Target, a DUF3052 domain-containing protein from Pedobacter psychrophilus: MFMTSLFKKLNYKNSSEILILNAPSSFDSELLEMENITAVLRNTNSLKPIDFILCFAKNQSELDESFIKLNPLLNNDSIFWICYPKKTSKKYQCDFNRDTGFEKIRAAGLDSVRMVSVDDDWSALRFRNVELINR

Starting binder, a 120-residue nanobody: EVQLVESGGGLVQPGGSLRLSCTTSTSSFPRFDMGWYRQAPGKQRELVASIEIDGSTDYADSMKGRFTISRDNARNTVFLEMNNLTTEDTAVYYCNAILFYGPDESDYYWGQGTQVTVSS

Folding the sequences together gives this model.
Amino acid sequence: MFMTSLFKKLNYKNSSEILILNAPSSFDSELLEMENITAVLRNTNSLKPIDFILCFAKNQSELDESFIKLNPLLNNDSIFWICYPKKTSKKYQCDFNRDTGFEKIRAAGLDSVRMVSVDDDWSALRFRNVELINR
Amino acid sequence: EVQLVESGGGLVQPGGSLRLSCTTSTSSFPRFDMGWYRQAPGKQRELVASIEIDGSTDYADSMKGRFTISRDNARNTVFLEMNNLTTEDTAVYYCNAILFYGPDESDYYWGQGTQVTVSS
Repeated sequence: MFMTSLFKKLNYKNSSEILILNAPSSFDSELLEMENITAVLRNTNSLKPIDFILCFAKNQSELDESFIKLNPLLNNDSIFWICYPKKTSKKYQCDFNRDTGFEKIRAAGLDSVRMVSVDDDWSALRFRNVELINR
Repeated sequence: EVQLVESGGGLVQPGGSLRLSCTTSTSSFPRFDMGWYRQAPGKQRELVASIEIDGSTDYADSMKGRFTISRDNARNTVFLEMNNLTTEDTAVYYCNAILFYGPDESDYYWGQGTQVTVSS
């Protein structure tokens, strides 16, 4: 089985496990395909850092609460994505945007490096250790 | 690879003015949304101003009326004019560029920053 075209866009590199948090039911078919390739974790109970993390957040509260739990699971250069609703989404309203709302993530020493579209409702924004950006 | 080079920072007295510049070497500049962020010691990096491909601008509320962002596509340069500076404006100022490949796909680039120090 090959990785999905979306996970290729998300820079999945054959890690033995991925952490997917707060995924909507619309993402279920994507994860079913990926379960043939890698272990898909759905909670933050891991005792070790995770190399690939994708977290959905519909609003500021969910983003901040999720990041508190995710931050200890980041290694020096984990592939870390936040998915949030697009302005054009007919299903979701979001109270933060690409420029504002990521203050806790930035305070942890991370900043944005890439945005991709997940589907009609969701954008994904990748964060990376600021010390590795532009090096 | 897109490189962003900031200049124009320095030491200035309260009430003074500075003009920051950020230049790219790539002809893709007209396709960039550009922005200025700043980070004071012990604080989070925050948006100061942004200017989109179409020239639309946005400012953080505390900078409105004092700071002006502009772009010169012929010189691949974005500017930040800062007036009526106070000690609270002391920070490293970072240039940001967002390059769009399509409506929902982009890469983000950051400069290494230029120091602005406001002191008497």

The site centred on the target strand D111 to S117, flanked by the basic residues K9, K86 and R98. Binder CDR3 ran along this strand, pairing backbone to backbone, while framework residues Y37, R45 and W110 met target D99 and D111. Numbering is sequential along each chain, not by an antibody scheme. All structures were modelled, and every effect on binding is a prediction, not a measurement. Each mutant was built on and compared with the best design so far, called the reference.

The first mutant combined D104G and Y108S in CDR3. D104 had formed a salt bridge with target K86, and Y108 had packed against target S112, V113, R114 and L125. There was reason to expect much weaker binding. No reliable pose emerged, perhaps because both side chains were cut back at once.

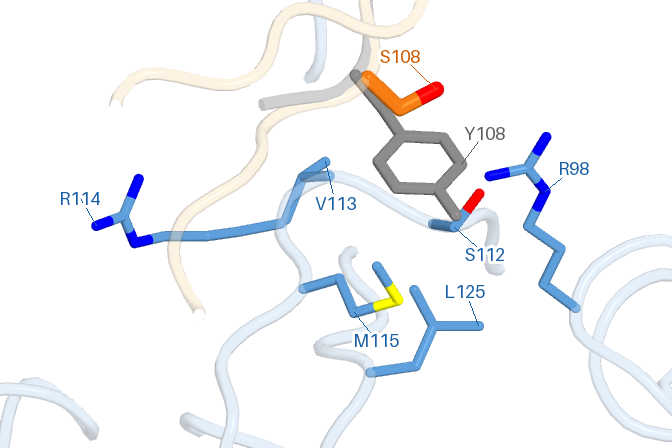
Y108S overlaid on the earlier pose near target S112 to M115, with the old side chain gray, the new one orange and target residues blue. The close-ups each come from a single predicted structure, whose polar contacts are dashed; some don't hold up in repeat predictions, and the text doesn't count them.

F100L changed a CDR3 residue that only grazed target R98 and M115. Predicted affinity improved, and this mutant became the reference. L100 still brushed R98, while binder W110 lost its packing on target I133. These contacts did not explain the gain.

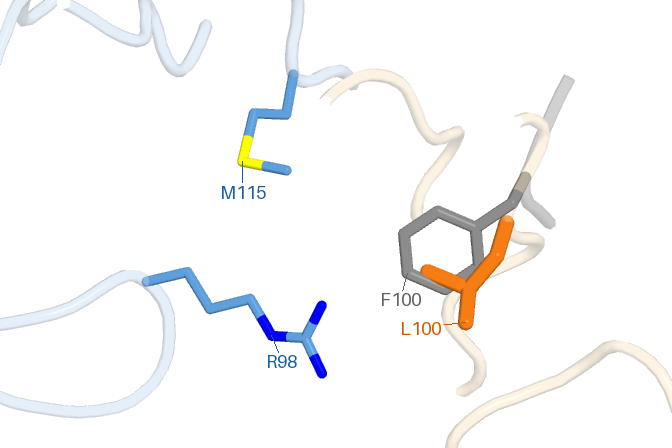
F100L beside target R98 and M115.

Next came I98P with P103L, also in CDR3. Binder I98 had packed on target R98, and P103 had lightly touched target M115. The pair was predicted to hurt binding badly. No dependable pose was found; adding one proline and removing another may have reshaped the loop.

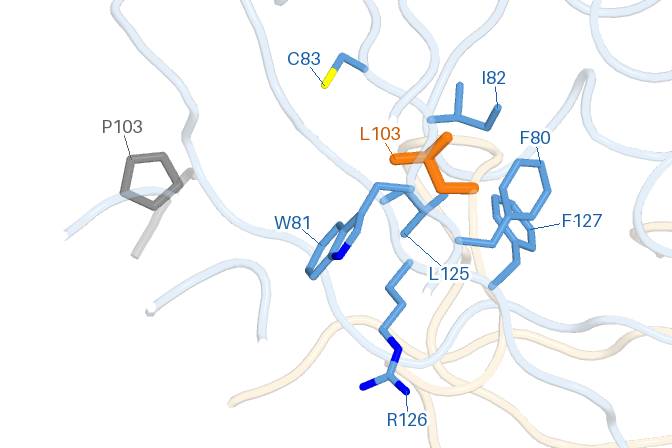
P103L overlaid on the earlier pose, with target F80 to C83 and L125 to F127.

D107Y and Y108R altered the CDR3 residues that formed a salt bridge with target R114 and packed along the target strand, respectively. The computed outcome was a large loss of binding. The complex could not be modelled with confidence, but removing an acid and adding a base plausibly suited this arginine-rich surface poorly.

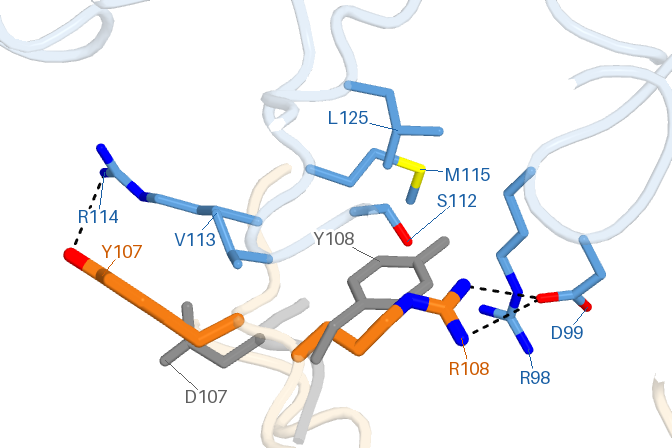
D107Y and Y108R near target R98, D99 and R114.

D104N was paired with S106T. D104 had engaged target K86 and S117, and S106 had made a backbone hydrogen bond with target M115. The model suggested far lower affinity. With no trustworthy pose, the lost charge could not be separated from the added branching at position 106.

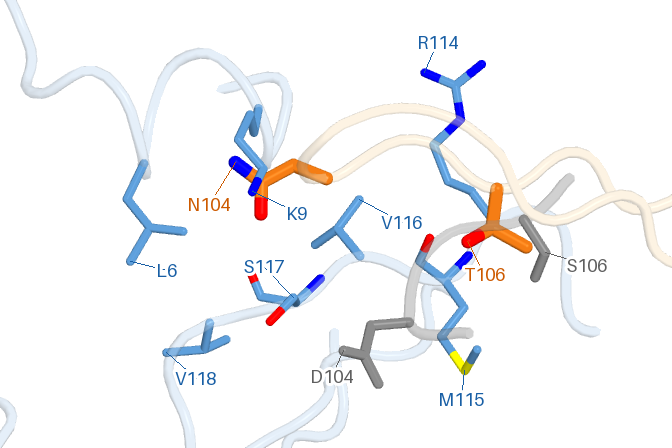
D104N and S106T overlaid on the earlier pose near target K9 and R114 to V118.

D33Y, in CDR1, was combined with S106Y. D33 had formed a salt bridge with target R98, and S106 had bonded to the target M115 backbone. Predicted binding was severely impaired. No convincing pose resulted, and neither tyrosine could be blamed individually.

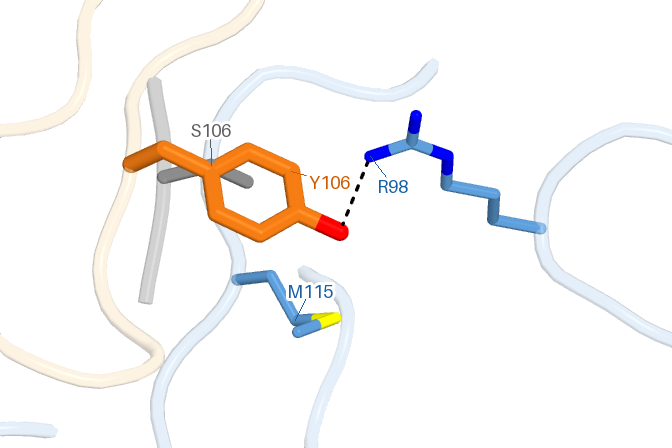
S106Y beside target R98 and M115.

I98Q and D104Y replaced the binder residues that packed on target R98 and paired with target K86, respectively. Binding was expected to be far weaker. The mutant had no well-defined pose; loss of the acid facing K86 was again a possible cause.

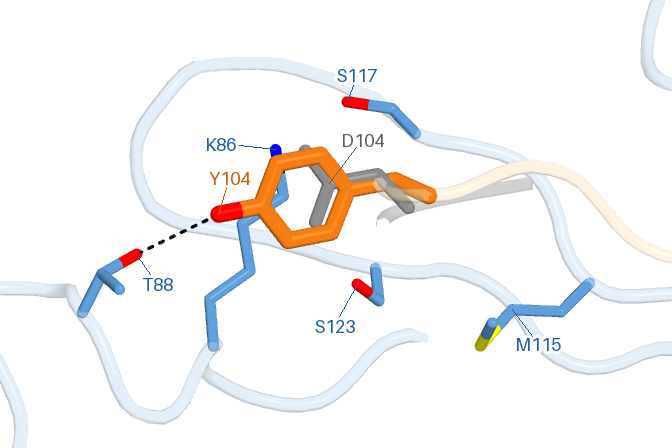
D104Y near target K86, M115 and S117.

E105F and D107V exchanged CDR3 acids for hydrophobic residues. E105 had formed a salt bridge with target K9 and packed on target V116, while D107 had paired with target R114. Computed affinity declined steeply from the reference. The pose was uncertain, possibly because neither new side chain could complement a positive charge.

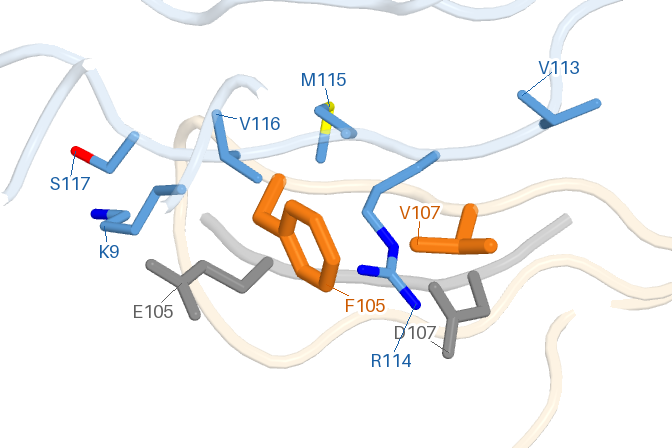
E105F and D107V overlaid on the earlier pose near target K9, R114 and V116.

Consider next S106Y with Y108L. S106 had offered only its backbone bond to target M115, whereas Y108 had lain against target S112 to R114 and L125. The pair was predicted to help binding greatly and became the reference. Y106 hydrogen-bonded to target R98 and packed on it and M115, while L108 packed on target R98, V113 and R114. Both kept their backbone bonds. Binder Y37 gained hydrogen bonds to target R98 and D99, although binder D33 lost its salt bridge. Since S106Y had fared poorly alongside D33Y, context mattered: the smaller leucine may have let R98 settle against the new ring.

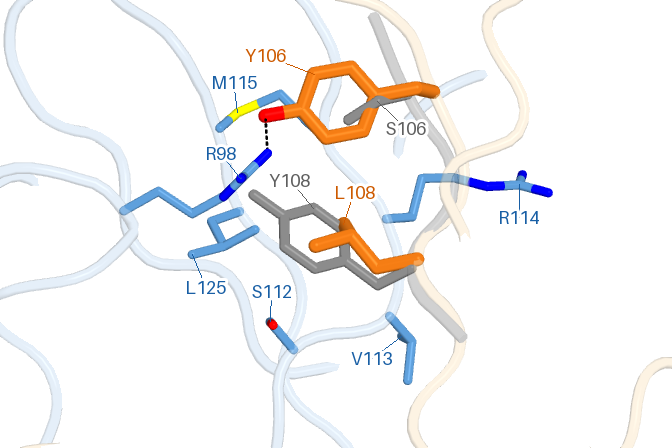
S106Y and Y108L with target R98, V113, R114 and M115.

Y106R replaced the tyrosine lying against target R98 and M115. The predicted outcome was a large loss of binding. The arginine kept the M115 contacts but brought a positive charge close to R98, and binder Y37 lost its bond to that residue. Salt bridges to target K86 and K9 also disappeared, though binder E105 gained one with target R114. Repulsion probably compounded the loss of the ring.

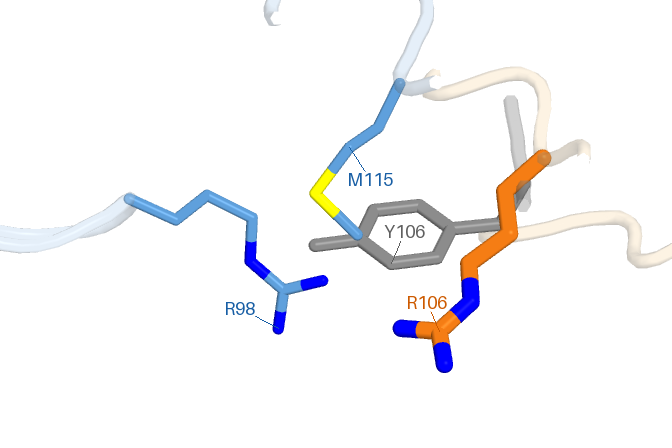
Y106R beside target R98 and M115.

D104F and D107L removed the acids paired with target K86 and R114. The model suggested much lower affinity. No credible pose was obtained, consistent with hydrophobic groups being poor partners for these charges.

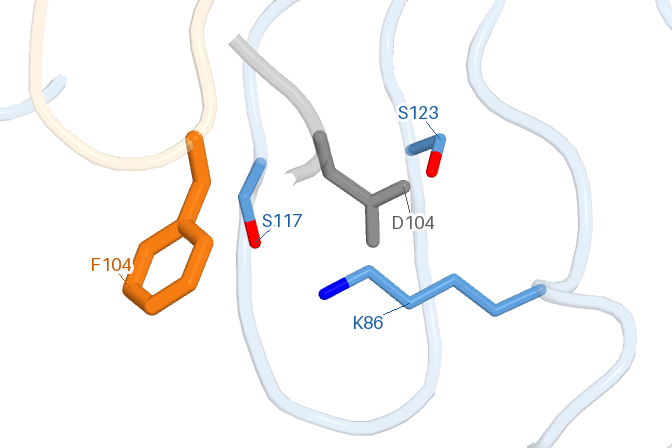
D104F overlaid on the earlier pose near target K86, S117 and S123.

Y106S restored the original serine in place of the ring that contacted target R98 and M115. Modelled binding was greatly impaired. At this position only the backbone bond to M115 survived, and binder Y37 again lost R98. This reversion isolated the tyrosine side chain as a major contributor in the presence of L108.

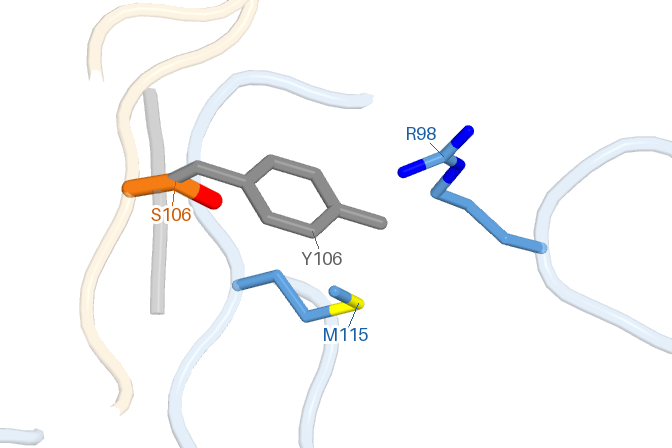
Y106S beside target R98 and M115.

D107F was combined with L108R. D107 had paired with target R114, and L108 had packed on target R98, V113 and R114. There was reason to expect much weaker binding. No reliable pose emerged; as with D107Y and Y108R, the loop had become more positive opposite target arginines.

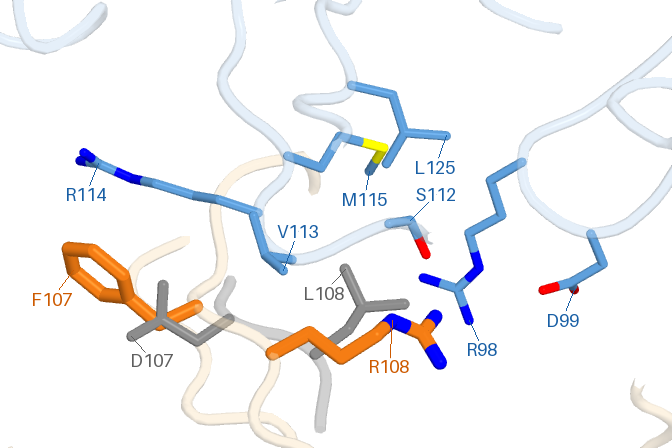
D107F and L108R near target R98, D99 and R114.

E105F was then tested alone, at the residue contacting target K9 and V116. Predicted affinity declined from the reference. The phenylalanine packed on target K9, R114 and V116, but the salt bridge was gone, and binder Y106 no longer packed on target R98. The added packing apparently did not make up for these losses.

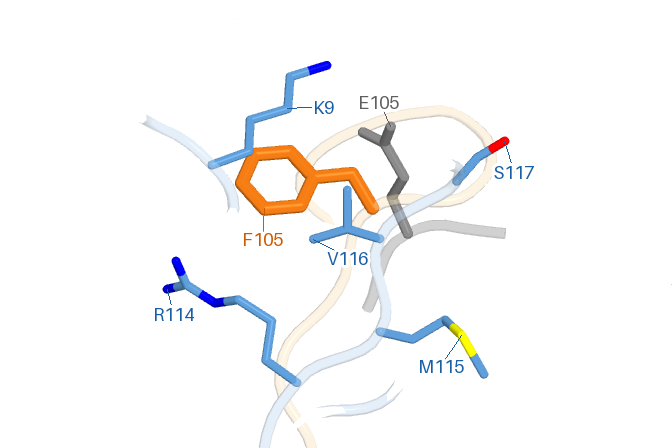
E105F with target K9, R114 and V116.

Next, I98L accompanied L108R. Binder I98 had only skimmed target R98, whereas L108 had packed on target R98, V113 and R114. The pair was predicted to hurt binding severely. L98 remained peripheral. R108 gained a salt bridge with target D99 and a hydrogen bond to target S112, but sat close to the like-charged R98, which lost its hydrogen bonds to binder Y37 and Y106. That disruption was the likelier cause, although L108R was not isolated.

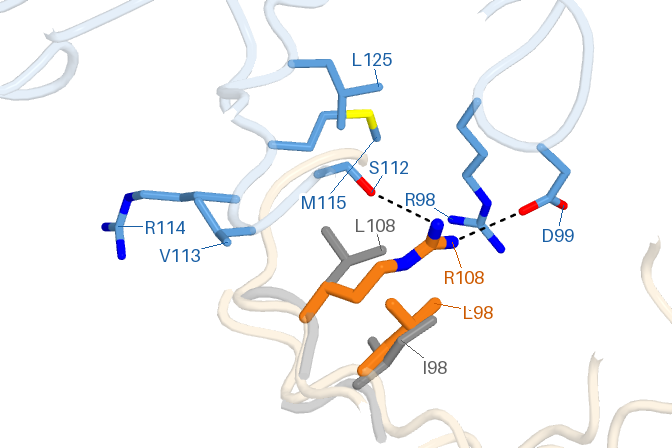
I98L and L108R near target R98, D99, S112 and V113.

E52K, in CDR2, was paired with D107Q. E52 had made no persistent target contact, and D107 had formed a salt bridge with target R114. The computed outcome was a gain in binding, and this mutant became the reference. K52 likewise made no lasting contact, while Q107 traded the salt bridge for a hydrogen bond to the target V113 backbone. Binder V2 and Y109 also engaged target N134. The contacts pointed to the glutamine, but a contribution from E52K could not be excluded.

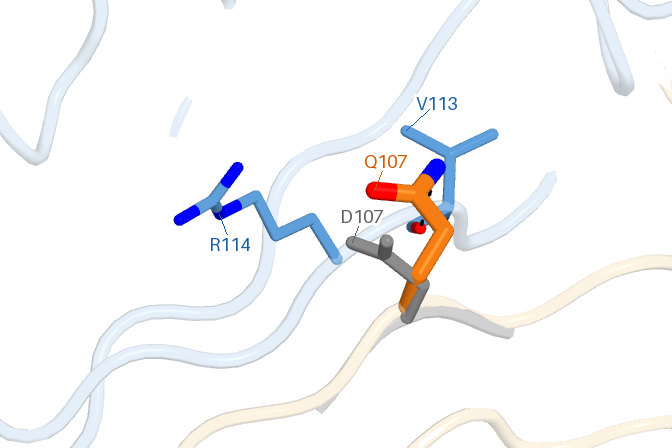
D107Q beside target V113 and R114.

Y106N put a small amide in place of the ring contacting target R98 and M115. The model suggested far lower affinity. No dependable pose was found, and hydrogen-bonding capacity alone seemed insufficient to replace the tyrosine.

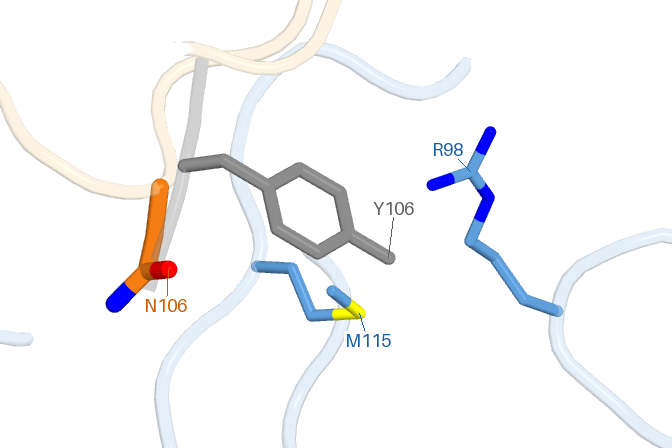
Y106N beside target R98 and M115.

The best design carried E52K, F100L, S106Y, D107Q and Y108L. It had a confidently modelled interface and was predicted to bind far better than the starting nanobody.

Its sequence was: EVQLVESGGGLVQPGGSLRLSCTTSTSSFPRFDMGWYRQAPGKQRELVASIKIDGSTDYADSMKGRFTISRDNARNTVFLEMNNLTTEDTAVYYCNAILLYGPDEYQLYWGQGTQVTVSS

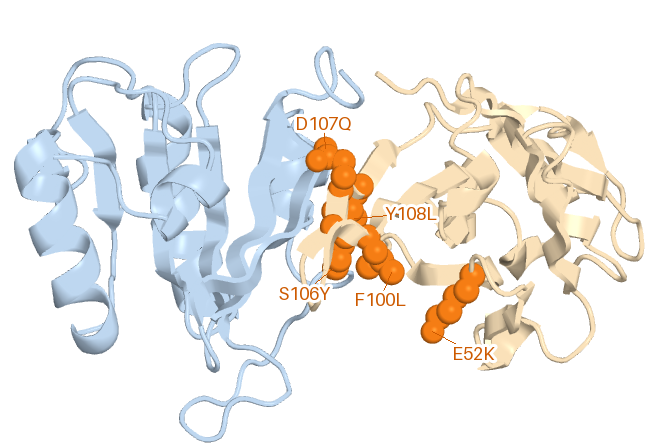
The final complex, with the target pale blue, the binder pale orange and the side chains that differ from the start as orange spheres.

Overall, the predictions favored a CDR3 that paired with the target backbone at V113 and M115 and enclosed target R98 with tyrosine at 106 and leucine at 108, supported by framework Y37. They favored an acid at 105 facing target K9 and, less certainly, one at 104 facing target K86, a position never changed alone. Position 107 did not need a charge, since glutamine reached the target backbone, and leucine was preferred to phenylalanine at 100 for reasons that stayed unclear. The framework contacts of R45 and W110 around target D111 persisted but were not tested. The changes to avoid were arginine at 106 or 108 beside target R98, a small residue in place of Y106, and hydrophobic replacements at 104, 105 or 107, though at 104 and 107 these were only seen in combination.